# Mutating an antibody against a Photorhabdus protein

The starting design was an antibody Fv that could not be placed reliably on its target, a protein (or one domain of it) encoded in genome segment 11/17 of Photorhabdus luminescens subsp. laumondii TTO1. All structures and binding effects were computed, not measured.

Target: MQKIRLWIISNYNYPVIVNNESLVVDIDTDKSIARFTVWDDLSCMLEILDVDTEKYIINERRELASDNEVIEAFKEFHSLLN

Starting design: VH: QVQLQESGPGLVKPSETLSLTCTVSGFSILFQFWHWVRQAPGKGLEWLGVIQYSGFKQYNTPFTSRLTISVDTSKNQFSLKLSSVTAADTAVYYCAREELKYLDHWGQGTLVTVSS VL: EIVLTQSPDFQSVTPKEKVTITCRASQSIYKRLHWYQQKPDQSPKLLIKHASTLESGIPSRFSGSGSGTDFTLTINSLEAEDAATYYCQQVSVSGSTFGQGTKLEIK

Predicted starting complex, target first:
Amino acid sequence: MQKIRLWIISNYNYPVIVNNESLVVDIDTDKSIARFTVWDDLSCMLEILDVDTEKYIINERRELASDNEVIEAFKEFHSLLN
Amino acid sequence: QVQLQESGPGLVKPSETLSLTCTVSGFSILFQFWHWVRQAPGKGLEWLGVIQYSGFKQYNTPFTSRLTISVDTSKNQFSLKLSSVTAADTAVYYCAREELKYLDHWGQGTLVTVSS
Amino acid sequence: EIVLTQSPDFQSVTPKEKVTITCRASQSIYKRLHWYQQKPDQSPKLLIKHASTLESGIPSRFSGSGSGTDFTLTINSLEAEDAATYYCQQVSVSGSTFGQGTKLEIK
């Protein structure tokens, strides 16, 4: 969990909330409402809603095997932001 | 159709623990985020906290020492315990489901009175 | 903590008139502002999500606008059934807050 947090705050300026069992990143924009969640078991939730269309750009749960795979999932998530 | 229903004792003595359960039907509690909100008689809505089944929890700051929110996935329920209650904890208690950042389904609410 | 301040606290209104309720956030919340209606002895009901998006089943006389810190709920032609208390809300990973409420009564 701490490796993932440190990588995100080193590369981006988003607020990151870490609880005992999870890490949550809200991303505030004028065009989308987005949340990236990762848990201690390396499952993740990728949620991006387009506020104008009211449709999800992504709404996926993933079960990953390493911190690096979580980092790659976050990169994909970020690339889908408007 | 998603339905939420609060249940628990309507009367609790001061200094004891208030305990409520929200039963969810028509939707799995494994998904989404689940909230508790209360409303004292004649007052506005007060957010208490949120839980996601796999470990995410956040409590409103004044309640962090007294409030516990938990999930029972086998019963499709989530629960609230508020310890050391006083008359100030008398309120209607609501459970609600969060879609992305908004509360789209609410229970009907249950009144809990704290009185000797 | 993000504080939401509604205005007015109370308004006595006439049917068919346009009603405007405001909500101001203590810091920018972009479009993460939602409006609820609560009638006496009922649960809150979602009206507007994400500042301006009308919830399914809500009459088109309701509309929302704003982003950042200043938000408005508008009822374009008030009906008697719209007498209720209205709340704004924000939700973030650090928690949620409600505005204090605006009570509308029919004259």

Numbering runs sequentially along each chain. Binder residues are marked VH or VL; the others belong to the target.

## VH E98Q+L100N

With VH E98Q+L100N, the binder was predicted to bind more loosely. CDR-H3 gave up a negative charge and a hydrophobic side chain, but neither design had a dependable pose, so contacts could not explain why. The start remained the incumbent.

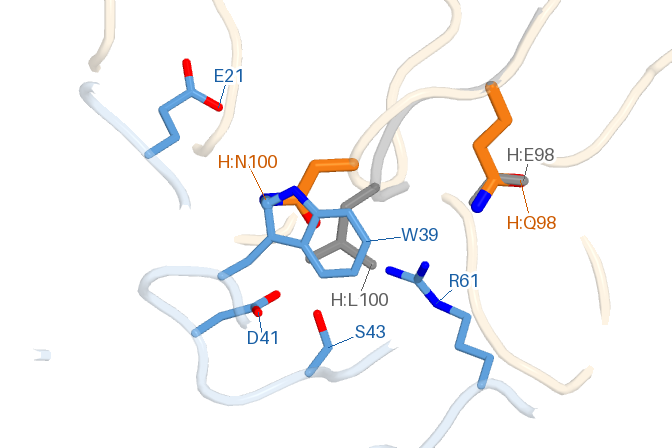
VH E98Q+L100N near target Trp39, Asp41 and Arg61 (blue), with the old binder laid onto the new pose, old side chains gray and new ones orange. Only one of the repeated predictions is pictured each time, with dashes for its possible hydrogen bonds; a bond that most other predictions lack is treated as absent in the text.

## VH Q52M+K57T

Judged against the incumbent, VH Q52M+K57T had a firmer predicted hold. A credible pose emerged: in CDR-H2, VH Met52 lay against Thr37 and Trp39, while VH Thr57 formed backbone and side-chain hydrogen bonds with Asn19. Flexible, nonpolar methionine suits an aromatic neighbour, though either mutation could have been responsible. Both were kept.

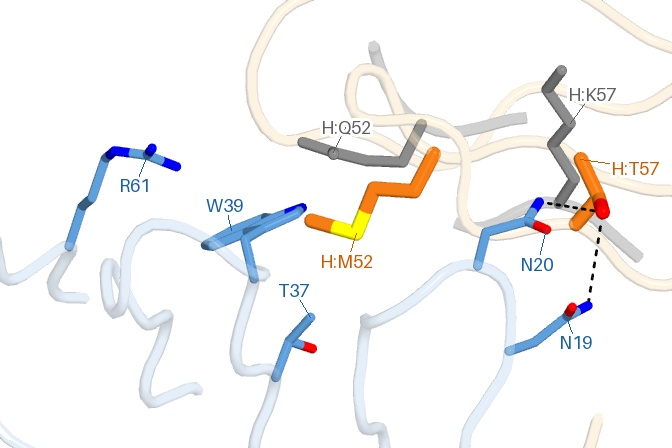
VH Q52M+K57T with target Asn19, Thr37 and Trp39.

## VL Y30K+V93N

VL Y30K+V93N was predicted to make a much poorer binder and was dropped. VL Tyr30 in CDR-L1 had touched Asp28 and Thr29. VL Val93 in CDR-L3 had met Ile17, Val24 and Asp26, with a backbone hydrogen bond to the last. The pose became uncertain, perhaps because the more polar replacements packed poorly.

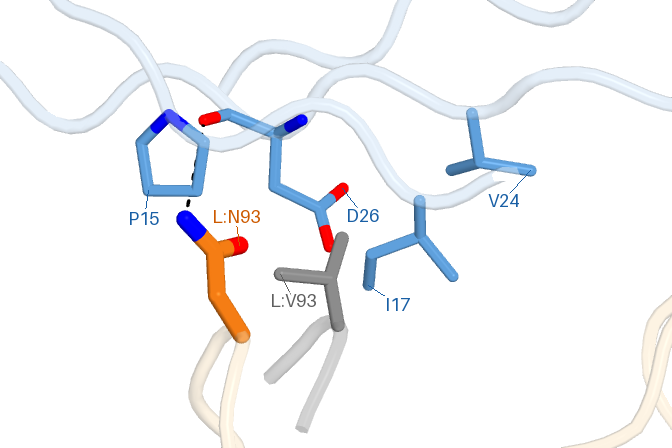
VL V93N with target Ile17, Val24 and Asp26.

## VH M52W

Had VH M52W been adopted, the expected hold would have been far weaker. No reliable pose remained, suggesting that a rigid, bulky indole could not fit where methionine had nestled against Thr37 and Trp39.

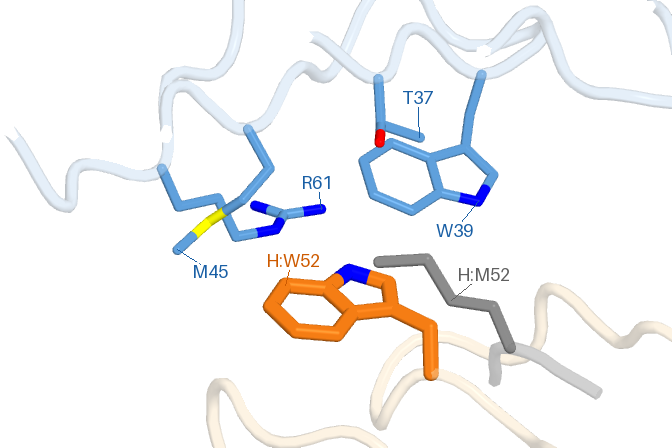
VH M52W with target Thr37 and Trp39.

## VL K31N+V93K

Modelled binding was much looser with VL K31N+V93K, which was discarded. VL Lys31 in CDR-L1 had rested on Val51, but the variant could not be positioned with confidence. Again replacing valine with a polar residue beside Ile17 and Val24 was a plausible, though unisolated, cause.

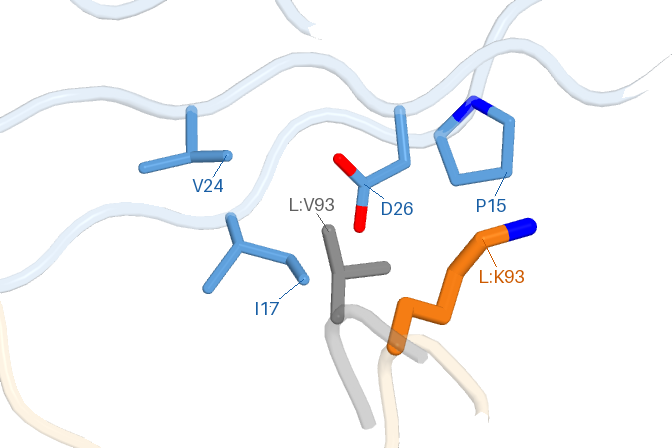
VL V93K with target Ile17, Val24 and Asp26.

## VH F31Y + VL S92R

Beside the incumbent, VH F31Y + VL S92R had a far looser predicted hold. VH Phe31 in CDR-H1 had leaned on Arg61, while VL Ser92 in CDR-L3 only grazed Asp26. The added hydroxyl or the long arginine may have crowded the interface, but no trustworthy pose remained to tell. Neither was kept.

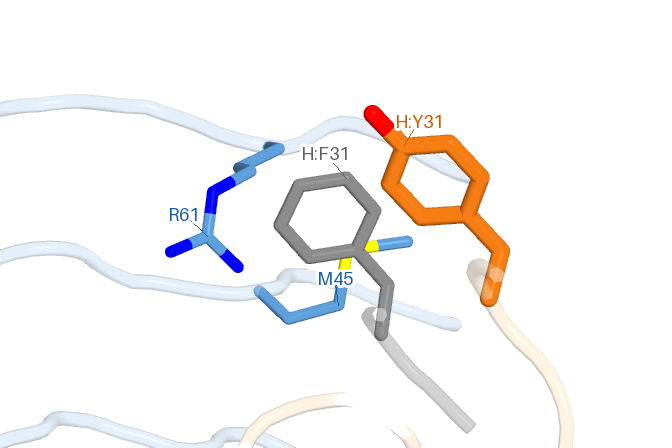
VH F31Y with target Met45 and Arg61.

## VH F31Q

VH F31Q was predicted to leave a poorer binder. Glutamine still reached Arg61, but CDR-H2 lost contacts: VH Ser54 with Trp39, VH Phe56 with Ser22, and the VH Gly55 backbone hydrogen bond to Asn20. Phenylalanine, which stayed, may have helped seat that neighbouring loop.

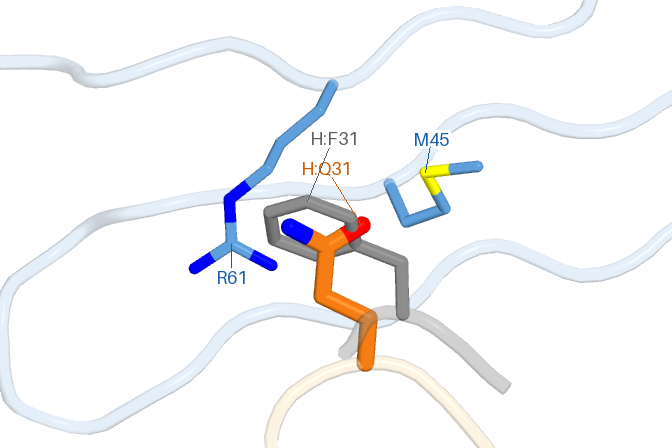
VH F31Q with target Met45 and Arg61.

## VH Y53D

Adopting VH Y53D was expected to tighten the hold greatly. Tyrosine at this CDR-H2 position had simply lain against Trp39; aspartate kept that contact and added a hydrogen bond to it. A short carboxylate was probably well placed to meet the indole NH. This variant became the incumbent.

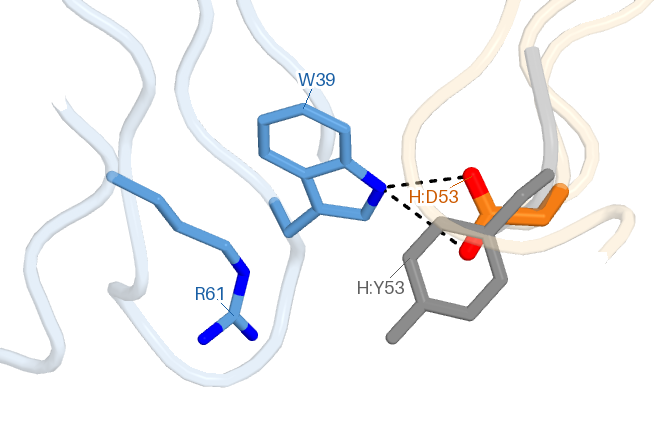
VH Y53D with target Trp39 and Arg61.

## VH F56Y

With VH F56Y, predicted binding was far looser. The CDR-H2 ring still covered Ile17, Asn19 and Val24 but left Ser22. Elsewhere, VH Phe33 lost Val24 and VL Val93 lost Ile17. Accommodating one hydroxyl apparently disturbed the surrounding hydrophobic packing, and phenylalanine stayed.

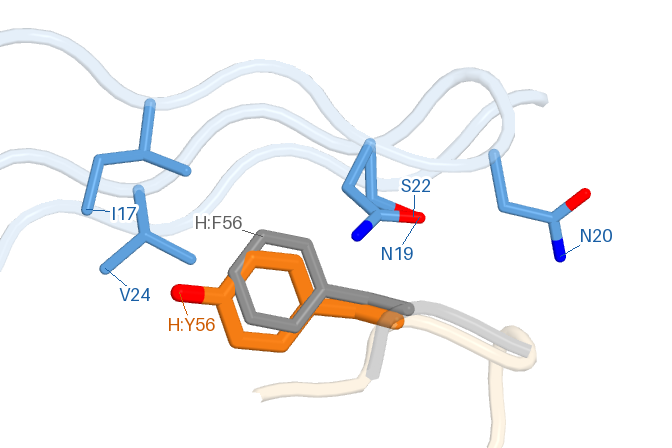
VH F56Y with target Ile17, Asn19, Ser22 and Val24.

## VL Y30R+K31A

Judged against the incumbent, the computed hold of VL Y30R+K31A was looser. VL Arg30 retained Asp28 and Thr29 and gained a salt bridge with Asp30, while VL Ala31 merely brushed Ile33 and Val51. The new bridge seemingly did not repay losing the ring, the lysine's packing on Val51, or both. The pair was dropped.

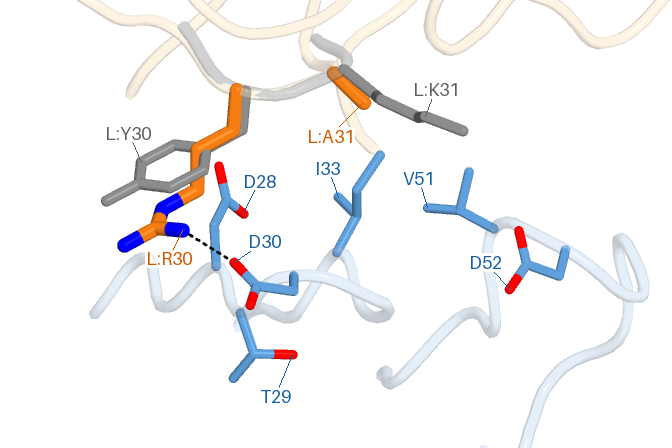
VL Y30R+K31A with target Asp28, Thr29, Asp30 and Val51.

## VH F33N+F56N

VH F33N+F56N was predicted to yield a far poorer binder and was rejected. VH Phe33 in CDR-H1 had contacted Val24, Arg35 and Thr37, sharing Val24 with VH Phe56. Small polar amides probably could not cover these strands as the rings had, and no convincing pose survived.

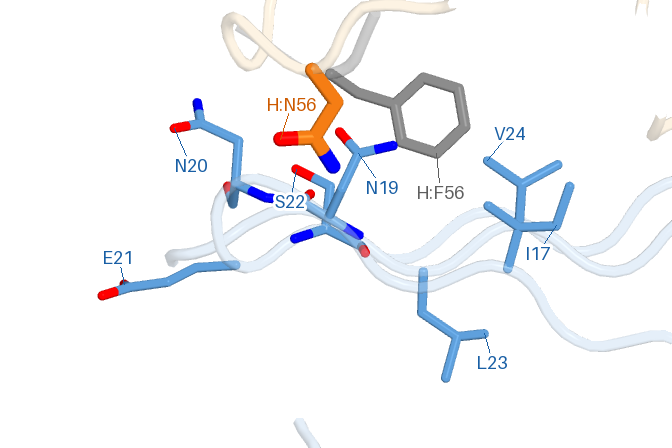
VH F56N, laid onto the earlier design's pose, with target Ile17, Asn19, Ser22 and Val24.

## VH D53E+G55S

Adopting VH D53E+G55S was expected to weaken the hold greatly. VH Glu53, one methylene longer, lost the hydrogen bond to Trp39 and scarcely touched it. VH Ser55, replacing a glycine that had skimmed Asn19 and Asn20, bonded to Ser22, but VH Ser54 lost its own bond there. Either mutation could have upset the loop's fit, and neither was kept.

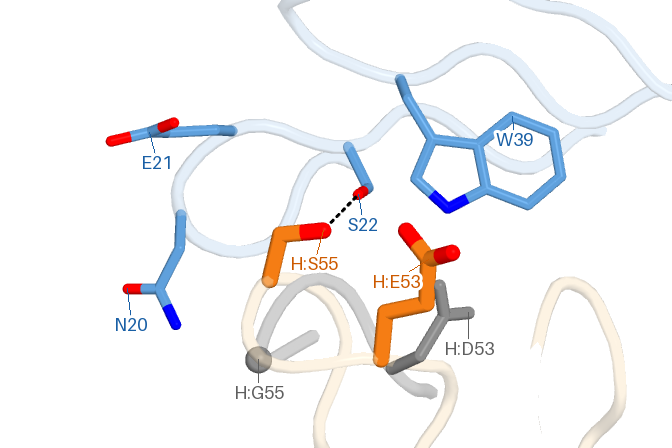
VH D53E+G55S with target Asn20, Ser22 and Trp39.

## VH F31P+L100F

Modelled binding became much looser with VH F31P+L100F, so the incumbent stood. VH Phe31 had packed against Trp39 and Arg61, and VH Leu100 against Ile33, Arg35, Glu47 and Tyr56. Proline might have distorted CDR-H1, or phenylalanine overfilled the leucine's site; the uncertain pose left this open.

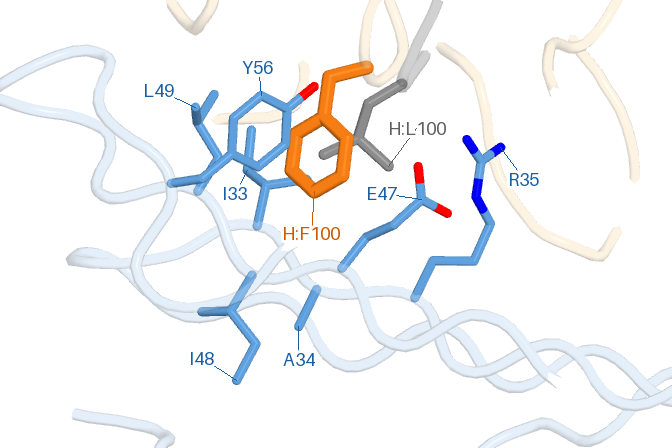
VH L100F with target Ile33, Arg35, Glu47 and Tyr56.

## VH S54T

Relative to the incumbent, VH S54T had a far looser predicted hold. Serine had made a backbone hydrogen bond with Asn20 and another bond with Ser22. Threonine made no lasting contact, and VH Phe33 lost Val24. The extra methyl probably did not fit this part of CDR-H2, and serine stayed.

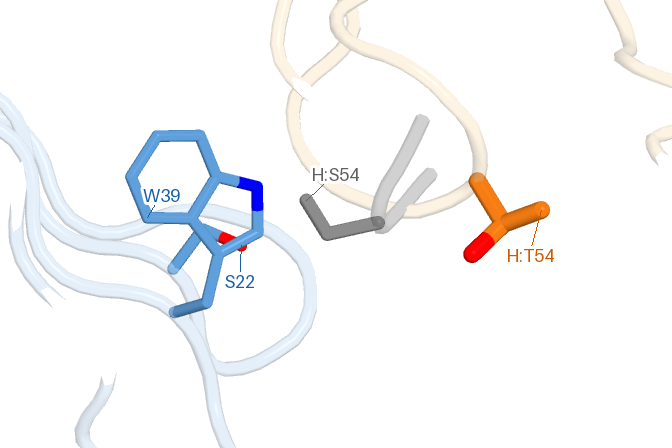
VH S54T with target Ser22 and Trp39.

## VH K101V + VL S94L

VH K101V + VL S94L was predicted to make a better binder. In CDR-H3, VH Lys101 had formed a salt bridge with Asp26 but sat near positively charged Arg35; valine instead packed against Ile33. In CDR-L3, VL Leu94 reached Ile17, where serine had lacked a stable contact. VL His50 gained packing with Glu54, while VH Leu100 lost Arg35. Reduced repulsion, added hydrophobic contact or both may have helped. Both mutations were kept.

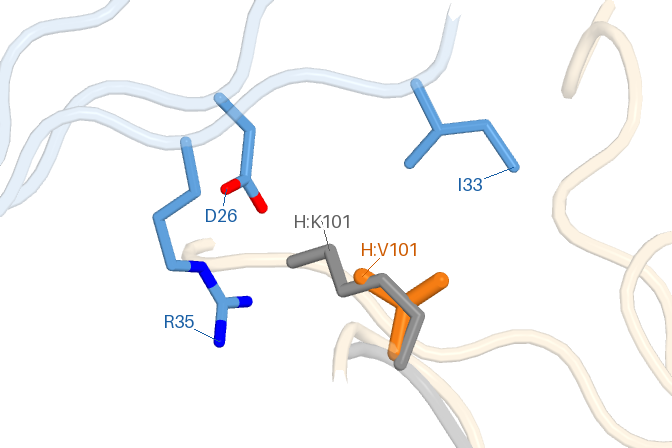
VH K101V with target Asp26, Ile33 and Arg35.

## The final design and what the target wants

The best design carried VH Q52M+Y53D+K57T+K101V + VL S94L. It had a confidently modelled interface and was predicted to bind far better than the start.

Final design: VH: QVQLQESGPGLVKPSETLSLTCTVSGFSILFQFWHWVRQAPGKGLEWLGVIMDSGFTQYNTPFTSRLTISVDTSKNQFSLKLSSVTAADTAVYYCAREELVYLDHWGQGTLVTVSS VL: EIVLTQSPDFQSVTPKEKVTITCRASQSIYKRLHWYQQKPDQSPKLLIKHASTLESGIPSRFSGSGSGTDFTLTINSLEAEDAATYYCQQVSVLGSTFGQGTKLEIK

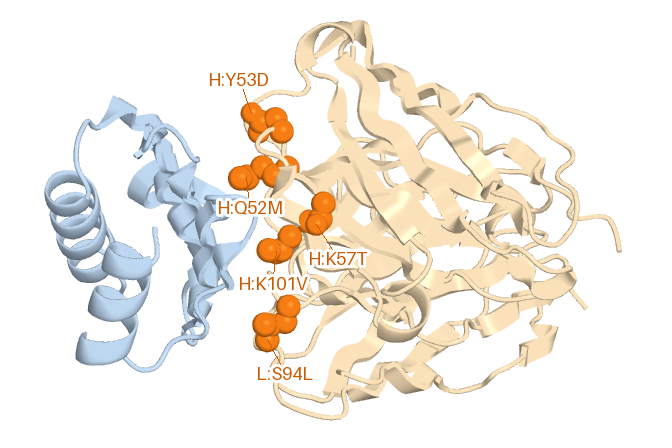
The final complex, with the target pale blue, the binder pale orange and mutated side chains as orange spheres.

The predictions favor a closely fitted CDR-H2: flexible VH Met52 and short, hydrogen-bonding VH Asp53 at Trp39, small VH Ser54 at Asn20 and Ser22, and VH Thr57 at Asn19. They also favor nonpolar cover, with VH Phe33, VH Phe56, VL Val93 and VL Leu94 over the Ile17 and Val24 patch, VH Phe31 against Trp39 and Arg61, and aliphatic VH Leu100 and VH Val101 at Ile33.

Around these, the model pairs VH Glu98 with Arg35, VL Tyr30 and VL Arg32 with Asp28, VL Lys31 with Val51, and VL His50 and VL Thr53 with Glu54, though none was tested alone.

The predictions argue against making the packing residues polar, assuming that a new salt bridge ensures a gain, or adding bulk to CDR-H2, where even a hydroxyl or methyl was costly.